# Side chains at the interface of a minibinder and a YncE family protein

The target is a YncE family protein from Bacillus toyonensis, and the sequence used here may represent a single domain of it.

Target sequence: MDLNIGNIVAEHPTSSDYPNIIQISLLDEFAYVTGEFPGSGTALIVIELSTFHEVGTIFTGAYYNSFLSLSPNQPVALLGDKATNEINIINTVQQLSTGTISVISPIDAAFTPDGKYLYIAQPEQNTVTILNSFDYTVNTVVTVGASPKSVAI

The site is a patch of strands and adjoining loops, offering aromatic and aliphatic side chains alongside polar groups and accessible backbone. An 89-residue minibinder faces it with two helices.

Starting binder: SKKLTQPVTITATFADPDKFKDVKKAEELLKSFDKNMRKNLENMIKNGLSPDEMQANVDFLTEKFIDILQRDAGGAATVTSLEVEFEVQ

Predicted complex (target, then binder):
């Protein structure tokens, strides 16, 4: 039985709160929790679920983050926000940030269950952009009628 | 051996440093970056990254920090470089 938790979103009034996003992967046996670190942006705090101990901190340098998505079959997490025009690529095994995907105003991203494609919702463009997940090249851009707010597959 | 052999040196250079929007904030951000970068370097050593892989990650995070420093504290002062020097035995 697979548990898919790829659409958890936390939104708060701005001035005093940072959203904390939690994603859990049964295959990896970890929880990834966003935290804000002055001078270093958002980091992923890695919690080992068998012990409930923090076992790592992955600094991303990201300014804002409102969504976190885990690949179903690669050691990859994606962290992004509509305000940054970037999605940060994180290697969850090496526990480091490896680069970014440039996309305009992404509000959510989700991998297909087979891990081959990445769907990115971009409401300001009225599009869903579909990337090949192994190199993040554009496969298809789909125009949609309403502003998309989340992607679940 | 997988250890930092020297203290990590972080050097920031600015154009017009007397024109910082918020000097106290700039100092706080630099101190936090120093602390977090040292933790990051030690973690990369623990995870077995090569010096080249470590340097690539340091460069990536340093570019992101320059943006944060400029946005939050820089004003008319401009960050012209930020260098992180480390050595692994």
């Amino acid at each position: 039985m697979d548990l898919n938790i790829g659409n958890i979103v936390a939104e708060h009034p701005t001035s005093s709160d940072y959203p904390n996003i939690i994603q859990i992967s049964l295959l990896d046996e970890f929880a990834y929790v966003t935290g804000e670190f002055p001078g270093s942006g958002t980091a992923l705090i890695v919690i080992e679920l068998s012990t409930f101990h923090e076992v790592g901190t992955i600094f991303t340098g990201a300014y804002y983050n409102s969504f976190l998505s885990l690949s179903p079959n690669q050691p990859v997490a994606l962290l992004g926000d509509k305000a940054t025009n970037e999605i940060n690529i994180i290697n969850t095994v090496q526990q480091l940030s490896t680069g970014t995907i440039s996309v305009i105003s992404p509000i959510d991203a989700a991998f297909t269950p087979d891990g081959k494609y990445l769907y990115i919702a971009q409401p300001e463009q009225n599009t869903v952009t579909i990337l090949n997940s192994f190199d993040y090249t554009v496969n298809t851009v789909v125009t949609v009628g309403a502003s998309p707010k989340s992607v679940a597959i | 051996s997988k250890k930092l052999t020297q203290p990590v040196t972080i050097t920031a250079t600015f154009a017009d440093p007397d024109k910082f929007k918020d000097v106290k904030k700039a100092e706080e951000l630099l101190k936090s970056f120093d602390k977090n970068m040292r933790k990051n370097l030690e973690n990369m050593i623990k995870n077995g990254l090569s010096p080249d892989e470590m340097q690539a990650n340091v460069d990536f995070l340093t570019e992101k920090f320059i943006d944060i420093l400029q946005r939050d504290a820089g004003g008319a002062a401009t960050v012209t470089s930020l260098e992180v020097e480390f050595e692994v035995q």

All structures and changes in binding described here are computational predictions, and none has been checked by experiment.

In the starting model, the binder's first helix runs past target Phe59 and hydrogen bonds to target Pro38, Ser40, Thr57 and Gln94. Its second helix also meets target Phe59 and reaches target Ser97, Thr100 and Glu86. Each candidate is made from and compared with the reference, meaning the best design so far. Mutations always refer to the binder.

## L61I

Binder Leu61, in the second helix, rests against target Phe59 and Thr60. The L61I variant shows poorer predicted binding, so the starting design remains the reference. The model cannot place this candidate reliably. Isoleucine has the same volume as leucine but branches closer to the backbone, which suggests that shape matters here.

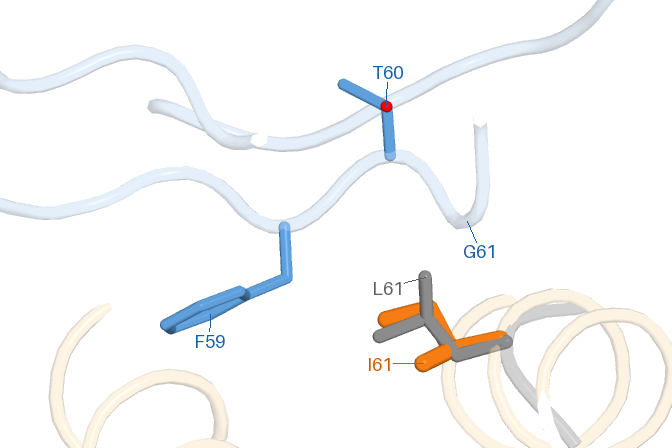
L61I beside target Phe59, Thr60 and Gly61, with the old side chain in gray, the new one in orange and target residues in blue. Throughout, dashed lines are the polar contacts of just the one model drawn; a bond that most other predictions lack is treated as absent in the text.

## F65I

Binder Phe65, a turn further along, lies against target Gly39. Here F65I lowers predicted binding and is dropped. No dependable arrangement of the complex emerges. Glycine leaves its backbone exposed, and a broad ring plausibly covers that surface better than a short, branched side chain.

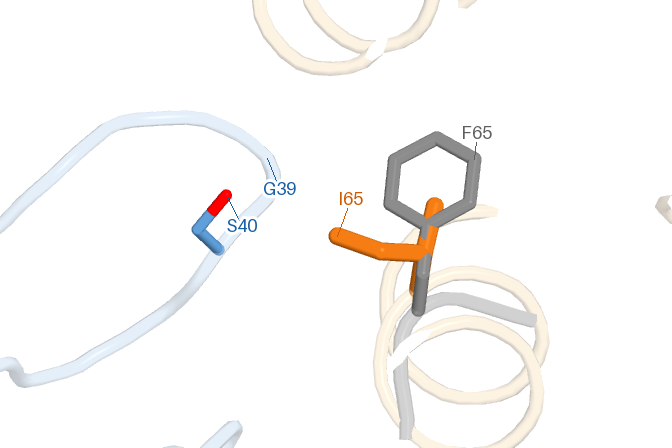
F65I overlaid on the earlier design's pose, near target Gly39 and Ser40.

## D67P

Binder Asp67 sits in the second helix and has no persistent contact with the target. The D67P mutation boosts predicted affinity, and this candidate becomes the reference. The proline also stays clear of the target, while binder Leu61 loses its contact with target Thr60 and binder Arg71 loses its contact with target Tyr63. These changes do not explain the gain, and since proline usually strains a helix, I would not generalize from it.

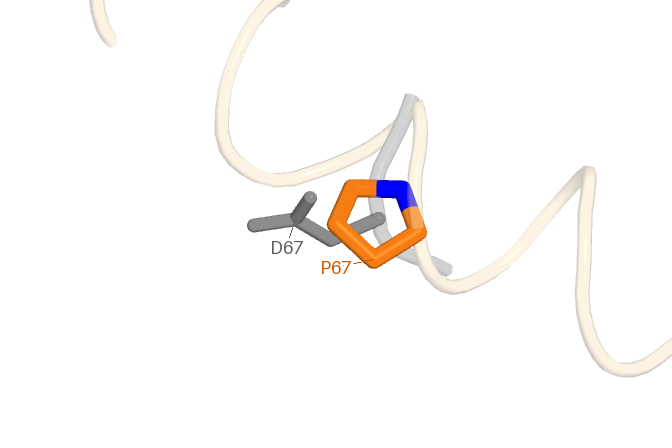
D67P, with no target residue close enough to be drawn.

## F60Y

Binder Phe60, in the second helix, lies across target Ser97, Gly99 and Thr100. With F60Y, predicted binding goes down sharply, and the reference stands. The candidate has no trustworthy docked position. Tyrosine adds only a hydroxyl, so the likely difficulty is a lack of room or the cost of burying a polar group without a partner.

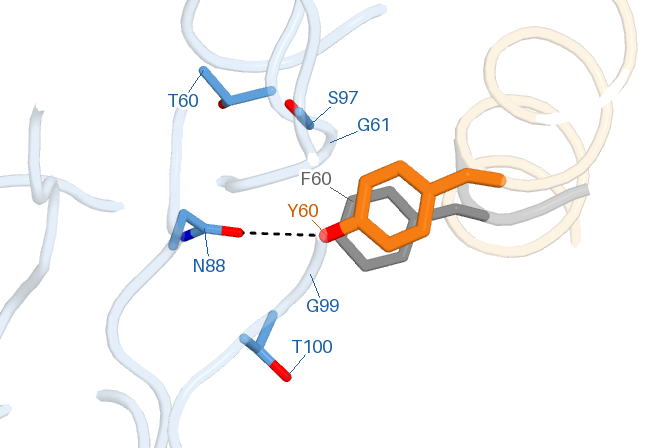
F60Y among target residues including Ser97, Gly99 and Thr100.

## F60L + I68V

This candidate changes the same phenylalanine together with binder Ile68, which in the reference touches target Tyr63 from the second helix. The F60L + I68V variant shows much poorer computed binding and is set aside. Its placement is too uncertain to assign contacts. Both mutations remove hydrophobic surface, and either could be responsible, although the result fits a preference for phenylalanine at binder position 60.

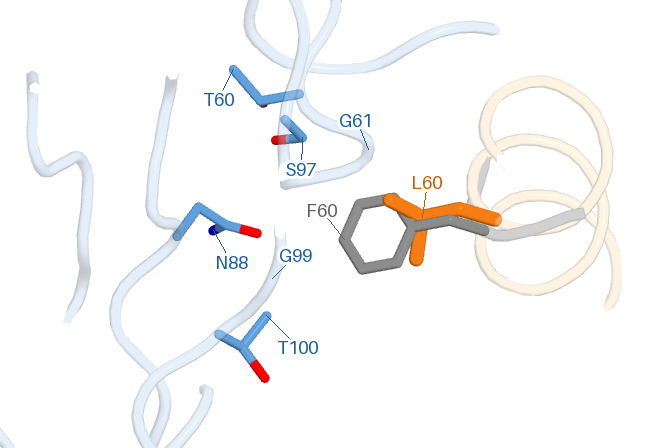
F60L with nearby target residues including Asn88, Ser97, Gly99 and Thr100.

## F20I + T62A

Binder Phe20 is in a loop and binder Thr62 is in the second helix, and neither keeps contact with the target. Here F20I + T62A raises predicted binding, and both mutations join D67P in the reference. Neither new side chain engages the target. An effect on the binder's own packing is conceivable, and alanine does favor helices more than threonine, but the two contributions cannot be separated.

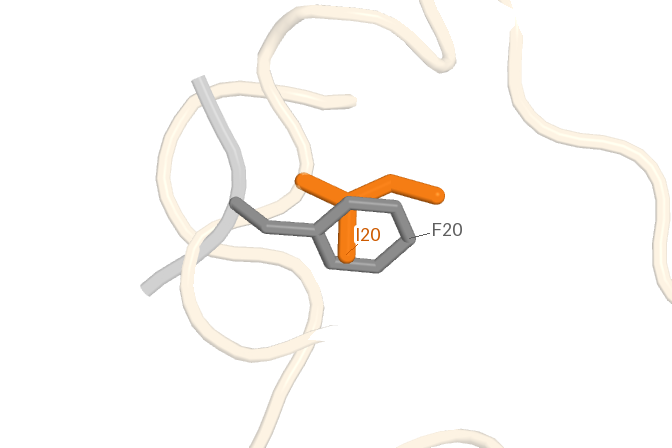
F20I, with no target residue near enough to appear.

## K64N + F65L

In the second helix, binder Lys64 leans on target Gly61 and forms a salt bridge with target Glu86, while binder Phe65 covers target Gly39. The K64N + F65L pair severely compromises predicted affinity and is not kept. The model finds no convincing way to seat it. Asparagine cannot supply the charge for a salt bridge, and leucine, like isoleucine earlier, lacks the flat ring. Either loss could matter.

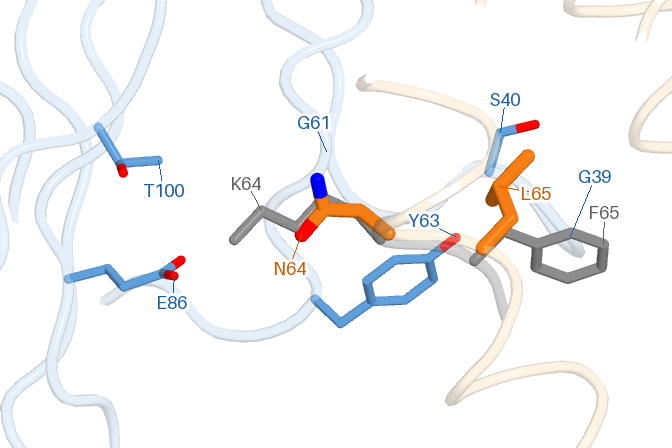
K64N + F65L overlaid on the earlier design's pose, with target residues including Gly39, Gly61 and Glu86.

## K39L + L49V

Binder Lys39, in the first helix, hydrogen bonds to target Thr57 and lies against both it and target Phe59. Binder Leu49, in the loop between the helices, touches target Gln94 and Leu96. With K39L + L49V, predicted binding goes up, and both mutations are carried forward.

Binder Leu39 keeps the contact with target Phe59 but gives up target Thr57, whose backbone now hydrogen bonds to binder Asn43. Binder Val49 keeps the same partners as the leucine it replaces. A nonpolar side chain at position 39 may suit the neighboring aromatic ring better than lysine does, though neither mutation is tested alone.

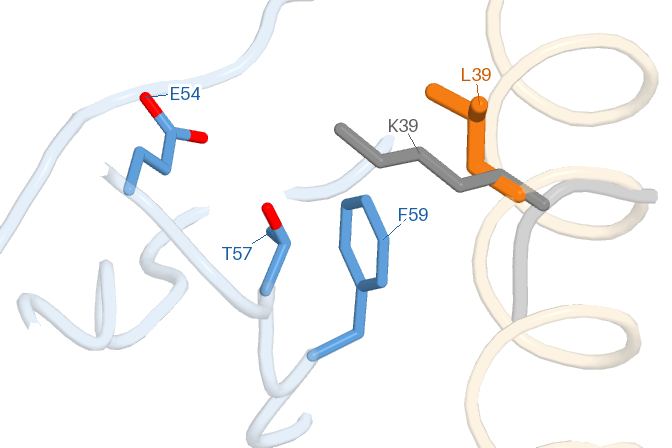
K39L beside target Glu54, Thr57 and Phe59.

## N36D + I68R

Binder Asn36, in the first helix, nestles against target Phe37, Ser40 and Phe59, hydrogen bonding to that serine and to the backbone of target Pro38. Binder Ile68 touches target Tyr63. The N36D + I68R variant shows poorer modelled binding, leaving the reference unchanged.

Binder Asp36 retains the other contacts but exchanges the backbone bond to target Pro38 for one to target Ser40. Binder Arg68 still meets target Tyr63, while binder Arg71 loses the hydrogen bond it makes to target Tyr64 in the reference. The cost could arise at either site.

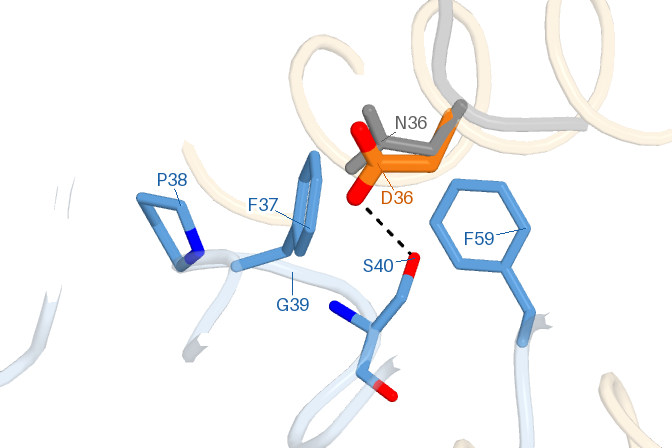
N36D with target Phe37, Pro38, Gly39, Ser40 and Phe59.

## L30M + I68R

Binder Leu30, in the first helix, has no lasting target contact, and it changes together with binder Ile68, the neighbor of target Tyr63. Here L30M + I68R lowers predicted binding and is discarded. Binder Arg68 again touches the tyrosine, and binder Ser32 gains a contact with target Pro38. Both candidates carrying I68R lose ground, which suggests, without isolating it, that a compact hydrophobe serves better there than a long, charged side chain.

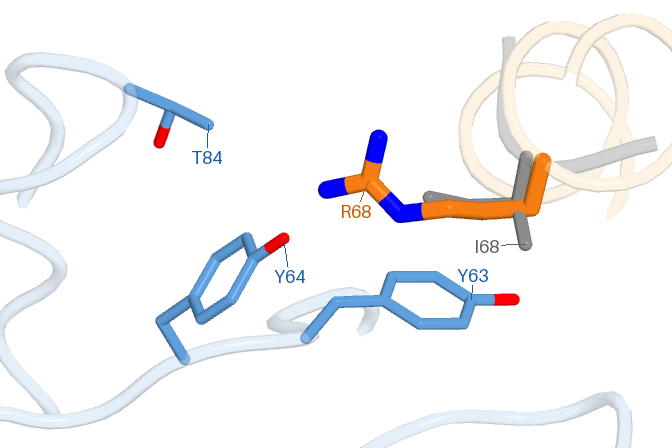
I68R near target Tyr63, Tyr64 and Thr84.

## N36D + M54I

Binder Asn36, with its bonds to target Pro38 and Ser40, now changes alongside binder Met54, a second-helix residue with no regular target contact. The N36D + M54I pair greatly compromises predicted affinity, and the reference holds.

Binder Asp36 keeps its packing and its bond to target Ser40 but loses the one to target Pro38. Binder Asn43 and Asn47 also lose their contacts with target Gln95. A branched residue at binder position 54 might shift how the helices sit together, but that is conjecture.

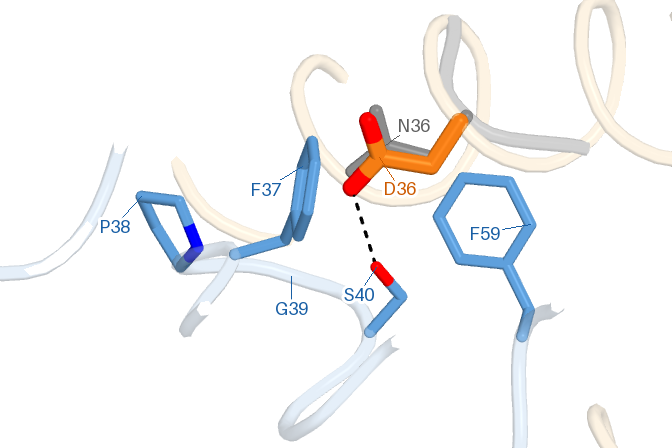
N36D shown against target residues Phe37 through Ser40 and Phe59.

## L61Y

In the current reference, binder Leu61 contacts target Phe59. With L61Y, computed binding goes down steeply, so leucine stays. The model cannot settle on a bound arrangement. Tyrosine is probably too bulky or polar for this space, and together with L61I this points to a close fit around leucine.

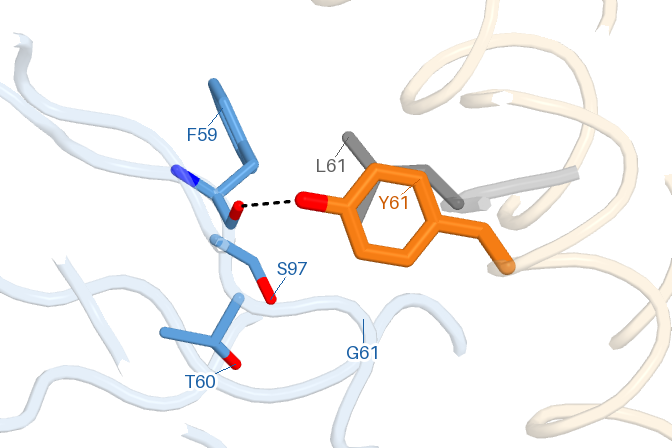
L61Y with target Phe59, Thr60, Gly61 and Ser97.

## N36D + E83N

This candidate changes binder Asn36, the partner of target Pro38 and Ser40, along with binder Glu83, which lies in the second strand and makes no consistent target contact. The N36D + E83N variant shows essentially unchanged predicted binding and does not replace the reference.

Binder Asp36 still bonds to target Ser40, and the backbone of target Pro38 now bonds to binder Ser32, perhaps in compensation. Aspartate thus seems tolerable in this setting, so the earlier losses with N36D may owe more to the accompanying mutations.

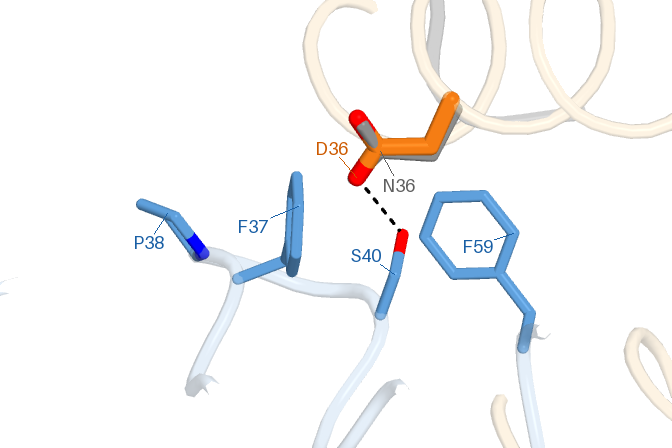
N36D next to target Phe37, Pro38, Ser40 and Phe59.

## M37W + R71E

Binder Met37, in the first helix, only grazes target Ser40 and Phe59, and binder Arg71, in the second, hydrogen bonds to target Tyr64. Here M37W + R71E lowers predicted binding by a wide margin and is not retained. There is no reliable complex to inspect. Tryptophan may crowd the interface, while glutamate shortens the side chain and reverses the charge at position 71, and either could account for the loss.

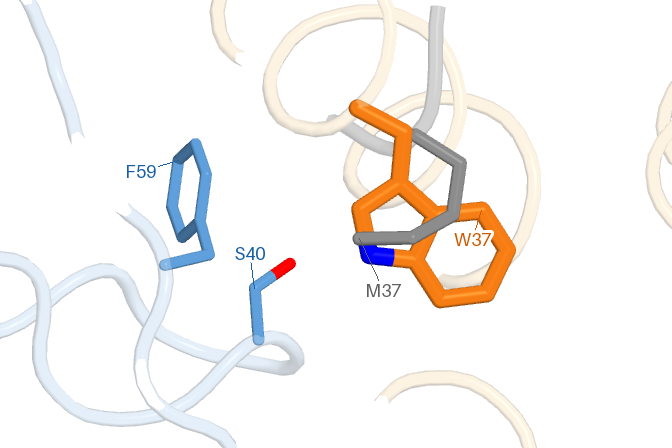
M37W beside target Ser40 and Phe59.

## N40R

Binder Asn40, in the first helix, sits against target Phe59. The N40R mutation strongly compromises predicted affinity and is rejected. The binder's position becomes uncertain, plausibly because a long, charged side chain cannot be accommodated where the helix approaches the target so closely.

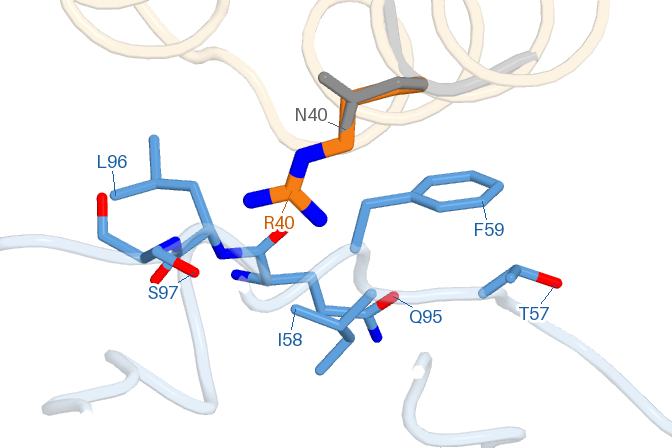
N40R overlaid on the earlier design's pose, with target residues including Thr57, Phe59, Gln95 and Ser97.

## D67P + F20I + T62A + K39L + L49V

The best design overall is the reference established by K39L + L49V, which also carries D67P, F20I and T62A. It is predicted to bind far better than the starting design, and its interface is modelled with confidence.

Final binder: SKKLTQPVTITATFADPDKIKDVKKAEELLKSFDKNMRLNLENMIKNGVSPDEMQANVDFLAEKFIPILQRDAGGAATVTSLEVEFEVQ

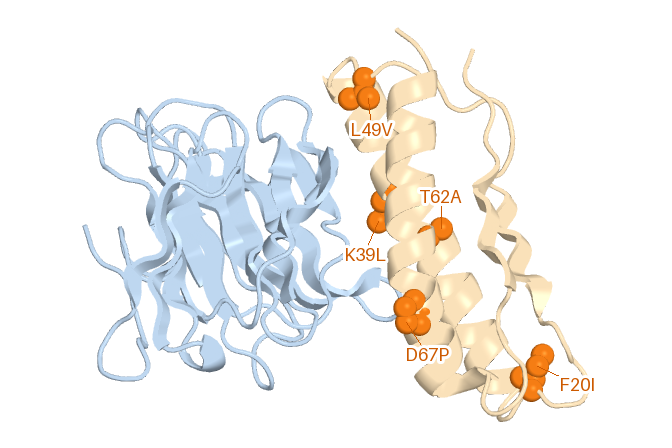
The whole final complex, with the target in pale blue, the binder in pale orange and side chains that differ from the start as orange spheres.

## What this target wants from a binder

The predictions favor modestly sized, uncharged side chains around target Phe59, supplied by binder Asn36, Leu39, Asn40 and Leu61. Polar residues tie this patch to the target's backbone: binder Asn36, Asn43, Lys46 and Asn57 reach target Pro38, Thr57, Val55 and Ser97, respectively. Nearby, binder Met44 and Val49 provide hydrophobic cover for target Leu96.

Along the second helix, the favored arrangement has phenylalanine at position 60 over target Ser97 and Thr100, and another at 65 over target Gly39. It also retains lysine at 64 for target Glu86, isoleucine at 68 for target Tyr63 and arginine at 71 for target Tyr64, although the evidence for these three comes only from paired mutations. Positions away from the interface deserve attention too, since some predicted gains arise there without any new contact.

The predictions argue against arginine at binder position 40, and probably at 68. They also warn against seemingly conservative swaps at positions 60, 61 and 65, where an added hydroxyl, a shifted branch or a lost ring is enough to weaken modelled binding.